# Tuning a nanobody against a DUF427 domain-containing protein

The surface this nanobody covers on its target, a DUF427 domain-containing protein, is built mostly from strands and loops. It includes a pair of valines, a polar stretch made of a glutamate and two asparagines, and several aromatic rings from tryptophan and tyrosine.

Target sequence: MPTASWNRAVIAQAADDDIKVVENNVYFPPSAVNQSYLQASSHQTTCPWKGTASYYNVVVDGKVNENAAWYYPQPFDAAKEIAGHVAFWRGIDVQS

Starting nanobody: EVQLVESGGGLVQPGGSLRLSCAASGFRSFKLTFIGWVRRAPGKGEELVARIVPLVDYTYYADSVKGRFTISADISKNTAYLQMNSLRVEDTAVYYCARITAGPHGTITPDIWGQGTLVTVSS

A model of the two together, with the target as the first chain:
């Protein structure tokens, strides 16, 4: 069962059929993410074919992993299937 | 299991052409996979030559090969290709097909590699 974990906490968990894999990154539906571990960030980046990514910090037990999660709130058409889905990097352990 | 199998390498004279193929199997979604070619030559380390996201034809080429090499993909066959034209002696290398993880800042990390195919450009 796909999971994203950090600092001994499960940040996201979903069934195989509910995740999306794009550019070898696992994207979890927003319903599969424990929002209590997420803190909004003002950071953004732009991909020529996916659109503008927004970010969260991941916060567990007072420890902060800055900009360790990203998502596309309004992706371009080619990436519409991952709209609002959350992916993880920066040491987040993603098992799929 | 995820596998990449290269073919098409060989010996060619300078100015010649070769087409490399990379057959992919075991991928969840080949069309959205970031796939590329990395070459290794003595004294030069590893160089990412070209990469593509097949569904959107999103490509990149190293400056050393721009205008001479073309990466492409056939989604129906789960296969990527590297057409190499106007080959030079300095293109001699082992060419590896690789699956690439693309970070959100454009960082790229190859994480699954084929066995490699030798291309020798020599008169």
């Amino acid at each position: 069962m796909p999971t994203a974990s950090w600092n001994r906490a499960v940040i996201a968990q979903a069934a195989d059929d509910d995740i999306k894999v794009v550019e070898n990154n696992v994207y979890f539906p927003p319903s599969a993410v424990n929002q209590s571990y997420l803190q909004a960030s003002s950071h953004q980046t732009t991909c020529p074919w996916k659109g503008t990514a927004s970010y969260y910090n991941v916060v567990v037990d007072g420890k902060v992993n800055e900009n360790a999660a990203w998502y596309y709130p309004q992706p371009f058409d080619a990436a519409k299937e991952i709209a609002g889905h959350v992916a993880f990097w920066r040491g987040i352990d993603v098992q799929s | 299991e995820v596998q990449l199998v290269e073919s098409g390498g060989g010996l060619v004279q300078p100015g010649g052409s070769l087409r490399l193929s990379c057959a992919a199997s075991g991928f969840r979604s080949f069309k959205l996979t970031f796939i590329g070619w990395v070459r290794r030559a003595p004294g030069k380390g590893e160089e990412l030559v070209a990469r593509i996201v097949p569904l959107v034809d999103y490509t990149y080429y190293a400056d050393s090969v721009k205008g001479r090499f073309t990466i492409s993909a056939d989604i129906s066959k789960n296969t990527a290709y590297l057409q190499m034209n106007s080959l030079r002696v300095e293109d001699t290398a082992v060419y590896y097909c690789a699956r690439i993880t693309a970070g959100p800042h454009g960082t790229i990390t190859p994480d699954i590699w084929g066995q490699g195919t030798l291309v020798t450009v020599s008169s």

All structures and outcomes here are computed, and none comes from a binding measurement. Each trial makes one mutation in a binding loop (CDR) of the parent, the best design so far, and is compared with it. Only improvements are carried forward.

## Trial 1: T33S

Does T33S leave the binder's affinity intact?

Prediction: No, affinity increases. Neither threonine nor serine at this CDR1 position makes lasting contact with the target, so the contacts don't explain the benefit of dropping a methyl group. Ser33 joins the parent.

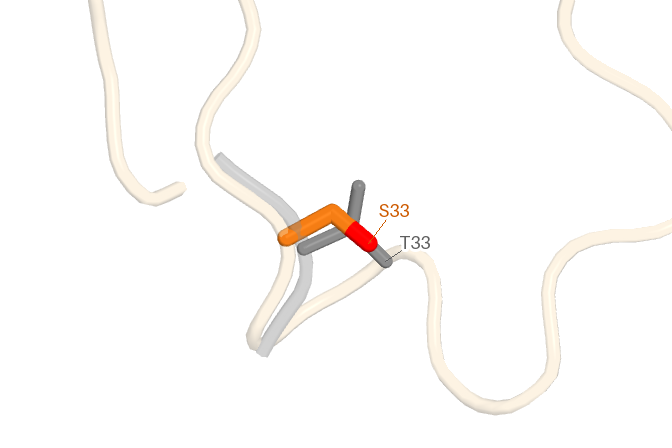
T33S, with the old side chain gray and the new one orange; target residues, blue in close-ups, are too distant to appear here. Dashes in these pictures mark polar contacts in a single prediction; the discussion ignores those that don't recur across predictions.

## Trial 2: V53I

What is the expected effect of V53I on binding?

Prediction: Likely impaired relative to the parent. In CDR2, both side chains rest against the target's Glu23 and Trp49. The extra carbon may fit awkwardly, though the unchanged contacts offer no clear cause.

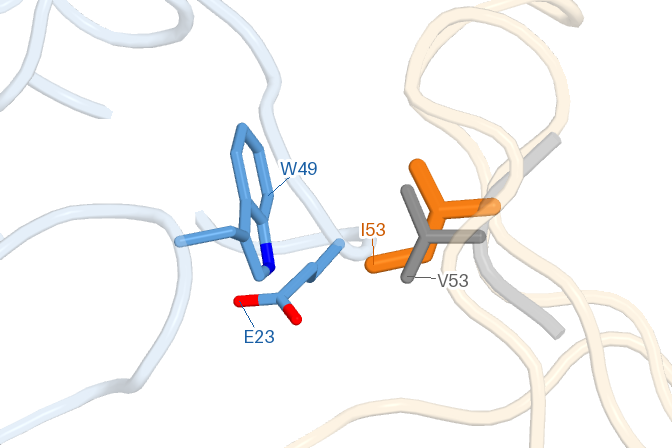
V53I beside target Glu23 and Trp49.

## Trial 3: Y58S

How does Y58S change affinity for the target?

Prediction: It probably lowers it sharply. Tyr58 in CDR2 lies against the target's loop residues Pro48 and Trp49, while serine holds on to neither. The short, polar side chain presumably leaves this hydrophobic patch uncovered.

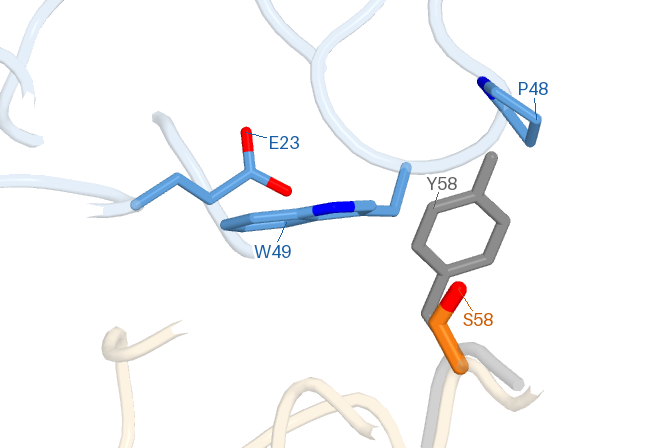
Y58S with target Glu23, Pro48 and Trp49.

## Trial 4: R99I

Is the R99I variant worth pursuing for binding?

Prediction: No, it is expected to bind worse. Arg99 in CDR3 both touches and hydrogen-bonds to the target's Asn24. Isoleucine keeps the touch but cannot make the bond, suggesting that this amide prefers a polar partner.

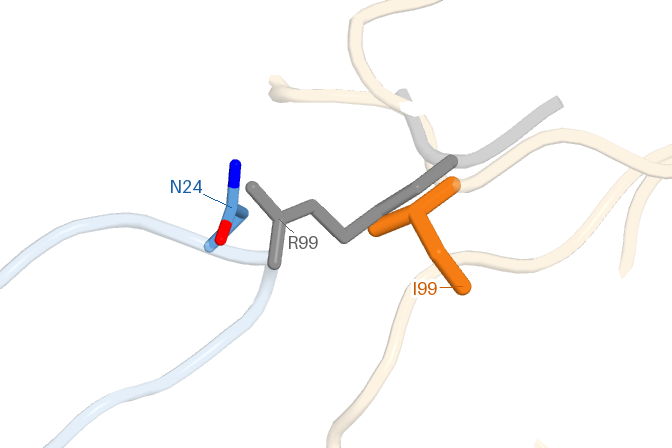
R99I next to target Asn24.

## Trial 5: S29N

Is affinity preserved after S29N?

Prediction: More than preserved, it rises. Ser29 in CDR1 only grazes the target's Val21, whereas asparagine hydrogen-bonds to that residue's backbone. The longer side chain seems to provide the reach needed to engage the strand. Asn29 is carried forward.

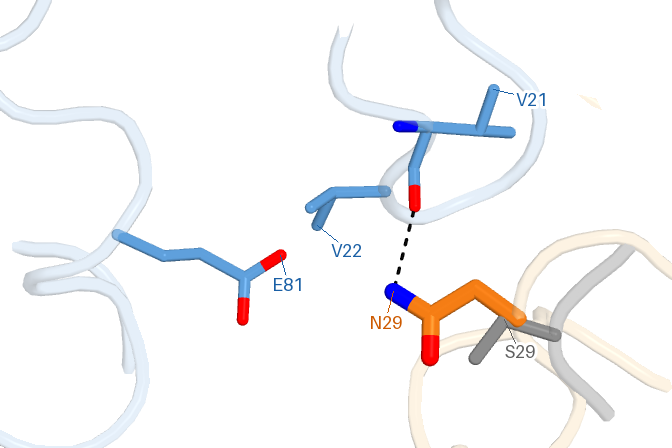
S29N with target Val21, Val22 and Glu81.

## Trial 6: T101Y

How should T101Y bind compared with the parent?

Prediction: Likely worse. Thr101 in CDR3 hydrogen-bonds to the target's Asn24. Tyrosine leans on target Asn25 instead, and the binder's neighboring Ala102 stops packing against target Glu23. The large ring may be nudging the loop out of place.

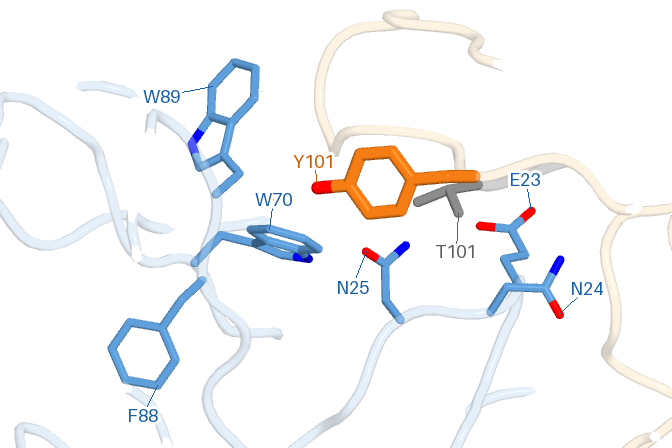
T101Y among target Glu23, Asn24, Asn25, Trp70, Phe88 and Trp89.

## Trial 7: H105D

What does H105D do to affinity?

Prediction: It probably raises it. His105 in CDR3 contacts the target's His43 and Trp89, and aspartate retains only Trp89. A smaller or negatively charged residue may suit this spot, but the contacts alone don't account for the gain. Asp105 enters the parent.

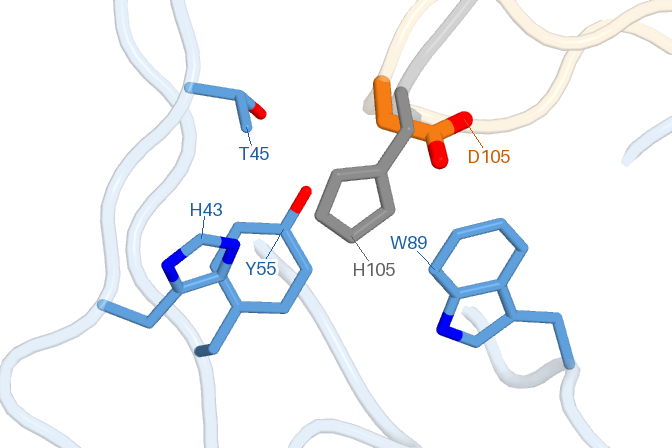
H105D with target His43, Thr45, Tyr55 and Trp89.

## Trial 8: T101H

Is T101H worth taking further?

Prediction: No, modelled binding is weaker. Histidine trades threonine's hydrogen bond to target Asn24 for a hydrogen bond and packing with target Asn25. Both rings tried here shift toward Asn25 and fare worse, which suggests that the position needs something compact.

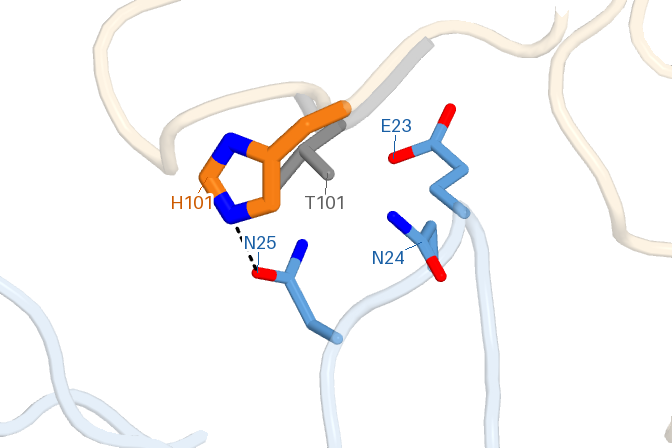
T101H beside target Glu23, Asn24 and Asn25.

## Trial 9: A102L

Does A102L leave affinity intact?

Prediction: No, affinity drops. Ala102 in CDR3 sits against the target's Glu23, and its backbone hydrogen-bonds to the Glu23 backbone and to target Asn25. Leucine preserves all of this, so the contacts don't reveal the cause. Crowding where the backbones meet is one possibility.

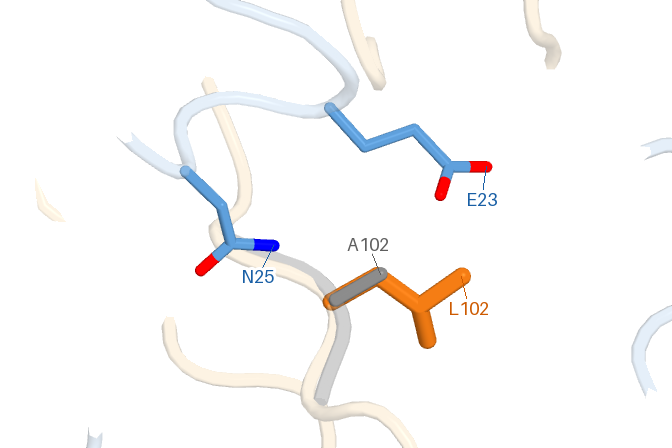
A102L with target Glu23 and Asn25.

## Trial 10: F34L

What binding outcome is expected from F34L?

Prediction: Likely improved over the parent. Phe34 in CDR1 presses against the target's Glu23, which leucine only brushes. Removing a bulky ring from beside a charged residue may ease the fit, although no new contact confirms this. Leu34 is kept.

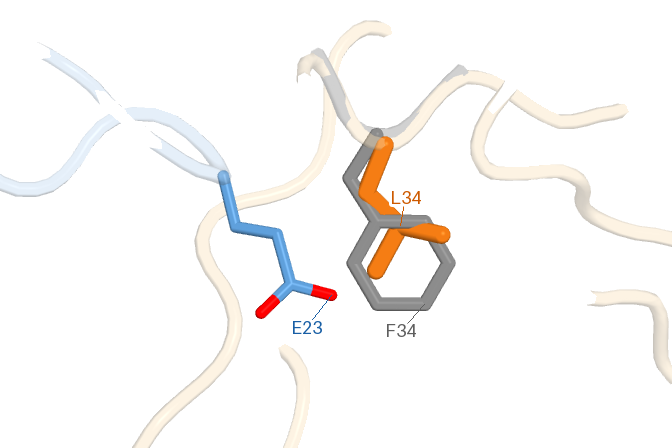
F34L next to target Glu23.

## Trial 11: R99S

How does R99S affect affinity?

Prediction: It probably leaves it unchanged. Serine gives up arginine's packing but still hydrogen-bonds to target Asn24. The binder's Thr101 and Asp111 lose their own bonds to Asn24, with Thr101 resting against it instead. Set beside R99I, this suggests that hydrogen bonding matters more at position 99 than length or charge. The parent retains Arg99.

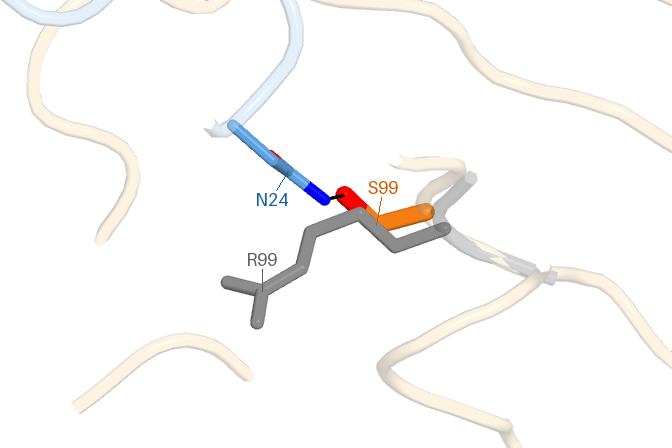
R99S beside target Asn24.

## Trial 12: S33A

Is the S33A variant worth pursuing?

Prediction: Not for binding, which stays about the same. Both residues just skim the target's Glu23, and the binder's Leu34 now packs against that glutamate. The hydroxyl at position 33 appears dispensable, but with no gain, Ser33 stays.

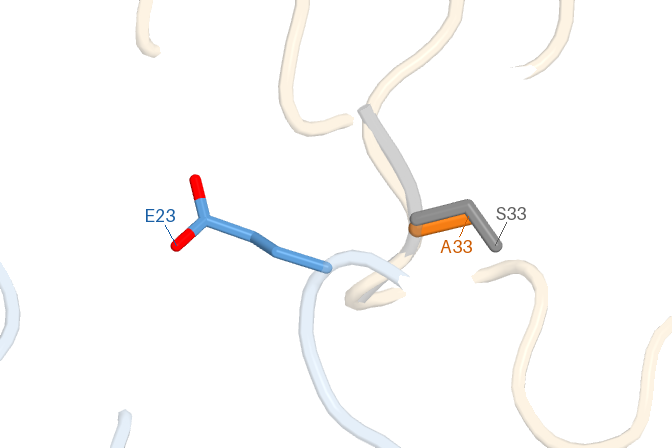
S33A near target Glu23.

## Trial 13: Y58I

Does affinity hold with Y58I?

Prediction: Yes, it is essentially intact. Isoleucine loses tyrosine's contact with target Pro48 but still lies against Trp49. Since serine lost both and fared far worse, covering Trp49 looks like the main job, and an aliphatic side chain can apparently do it. Tyr58 remains.

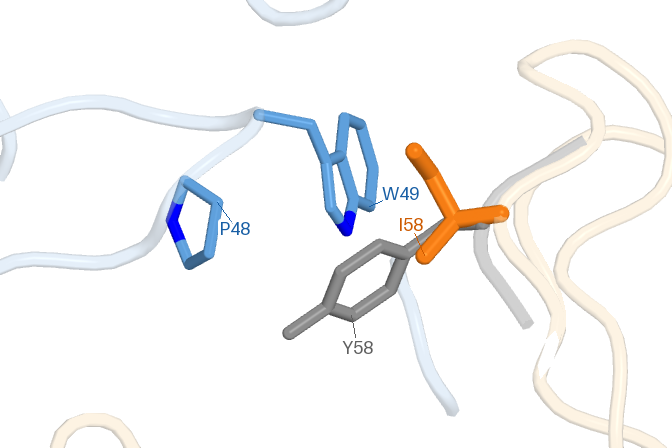
Y58I with target Pro48 and Trp49.

## Trial 14: T107E

How is T107E expected to compare with the parent?

Prediction: Binding is likely comparable. Thr107 in CDR3 makes only glancing contact with target Trp89, and glutamate finds no consistent partner. The position seems peripheral enough to tolerate a charge. The mutation is not adopted.

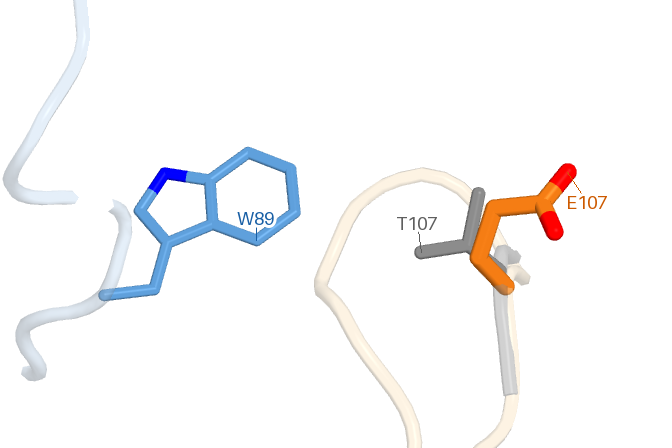
T107E near target Trp89.

## Trial 15: P104Y

How does P104Y change affinity?

Prediction: It probably lowers it greatly. Pro104 in CDR3 nestles among the target's Tyr55, Trp70 and Trp89, while its backbone hydrogen-bonds to target Thr45. Tyrosine keeps Tyr55 and Trp70 and adds hydrogen bonds and packing with target Lys50 and Tyr72, but loses Thr45 and Trp89. Elsewhere, binder Leu34 settles against target Glu23.

The new contacts do not compensate. Proline's compact, rigid ring plausibly both fits the aromatic cluster and holds the loop in shape.

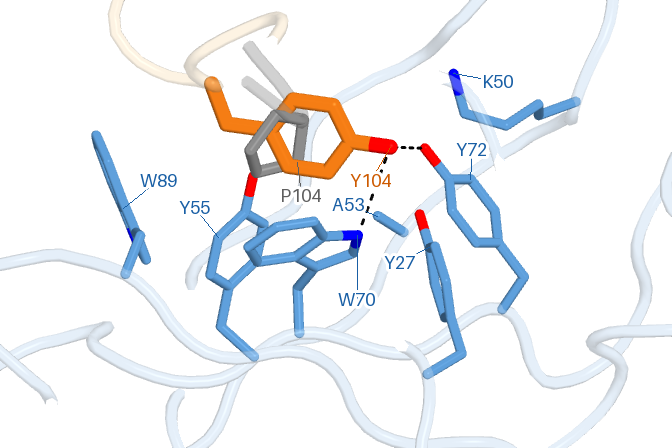
P104Y among target Lys50, Tyr55, Trp70, Tyr72 and Trp89.

## Trial 16: R28K

Is R28K worth following up?

Prediction: Not for binding, which is expected to be similar. Arg28 in CDR1 forms a salt bridge with the target's helical Asp16, hydrogen-bonds to its backbone, and lies along target Ile19 and Val21. Lysine keeps only the Val21 contact. The lost interactions may add little, as often happens when water competes for polar groups. Arg28 stays.

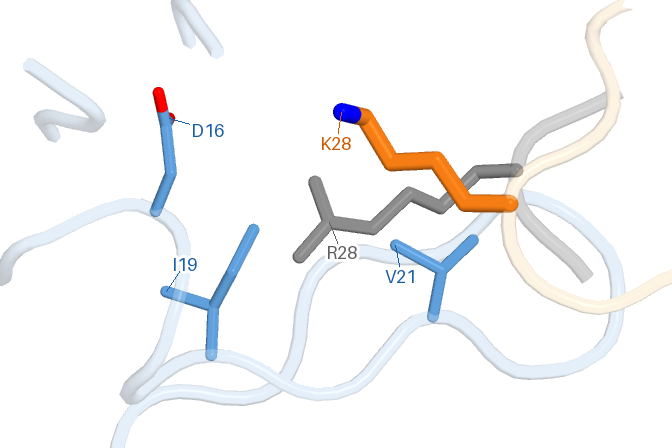
R28K with target Asp16, Ile19 and Val21.

## Trial 17: L32F

Does L32F leave the binder's affinity intact?

Prediction: Yes, affinity holds. At this CDR1 position, either residue contacts the target's Val22 and Trp49 and makes a backbone-to-backbone hydrogen bond with its Glu23. There seems to be room for a larger hydrophobic group but no reward for it, so Leu32 remains.

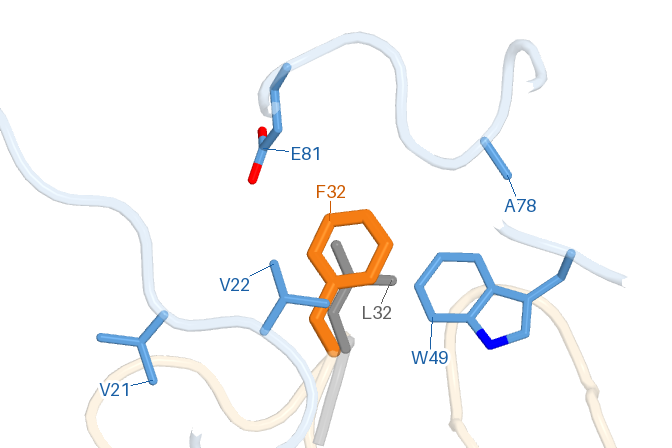
L32F among target Val21, Val22, Trp49, Ala78 and Glu81.

## Trial 18: N29F

What is the expected binding outcome of N29F?

Prediction: Likely impaired relative to the parent. Phenylalanine cannot make asparagine's hydrogen bond to the target's Val21 backbone and finds no stable contact of its own. Next door, binder Arg28 loses its links to target Asp16 and Val21, hinting that the ring unsettles this part of CDR1.

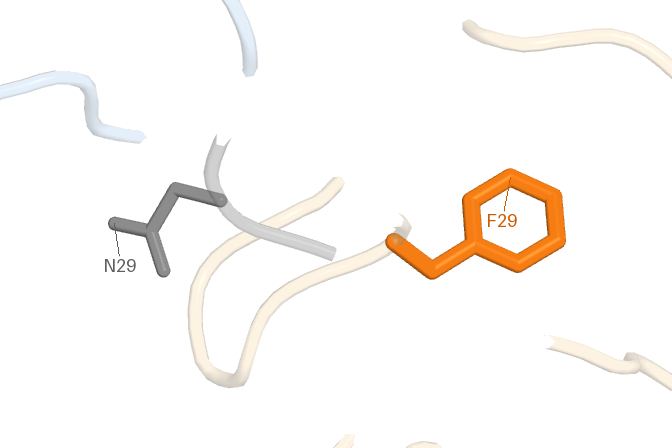
N29F, with the old binder laid onto the new pose and no target residue near enough to draw.

## The final design: S29N+T33S+F34L+H105D

The best design overall carries three mutations in CDR1 and one in CDR3. It is predicted to bind far better than the starting nanobody, and its interface is modelled with confidence.

Final sequence: EVQLVESGGGLVQPGGSLRLSCAASGFRNFKLSLIGWVRRAPGKGEELVARIVPLVDYTYYADSVKGRFTISADISKNTAYLQMNSLRVEDTAVYYCARITAGPDGTITPDIWGQGTLVTVSS

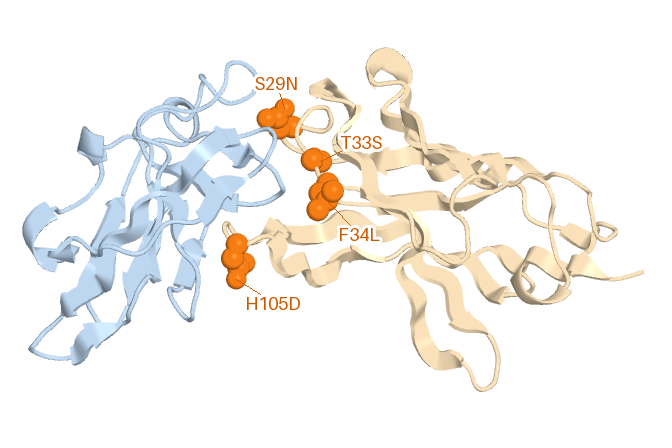
The whole final complex, with the target pale blue, the binder pale orange and the side chains of S29N+T33S+F34L+H105D as orange spheres.

## What this target wants from a binder

The predictions favor, above all, covering the target's aromatic patches. Binder Pro104 suits the cluster of Tyr55, Trp70 and Trp89, and binder position 58 needs a substantial hydrophobic surface, from tyrosine or isoleucine, against Trp49. Tyrosine at 104 and serine at 58 bring the largest predicted losses. Also facing Trp49, binder position 32 accepts leucine or phenylalanine, while 53 prefers valine to isoleucine.

Along the target's stretch from Val21 to Asn25, the predictions favor well-placed hydrogen bonds. On the binder, that means asparagine at 29, a polar partner for target Asn24 such as arginine or serine at 99, and compact threonine and alanine at 101 and 102. Rings at 29 or 101, isoleucine at 99 and leucine at 102 are best avoided.

The smaller Ser33, Leu34 and Asp105 are also favored in the binder, for reasons the contacts leave open, while positions 28 and 107 tolerate the substitutions tried. Overall, the predictions favor a binder that keeps its hydrophobic anchors and carries little extra bulk around the target's Glu23 to Asn25.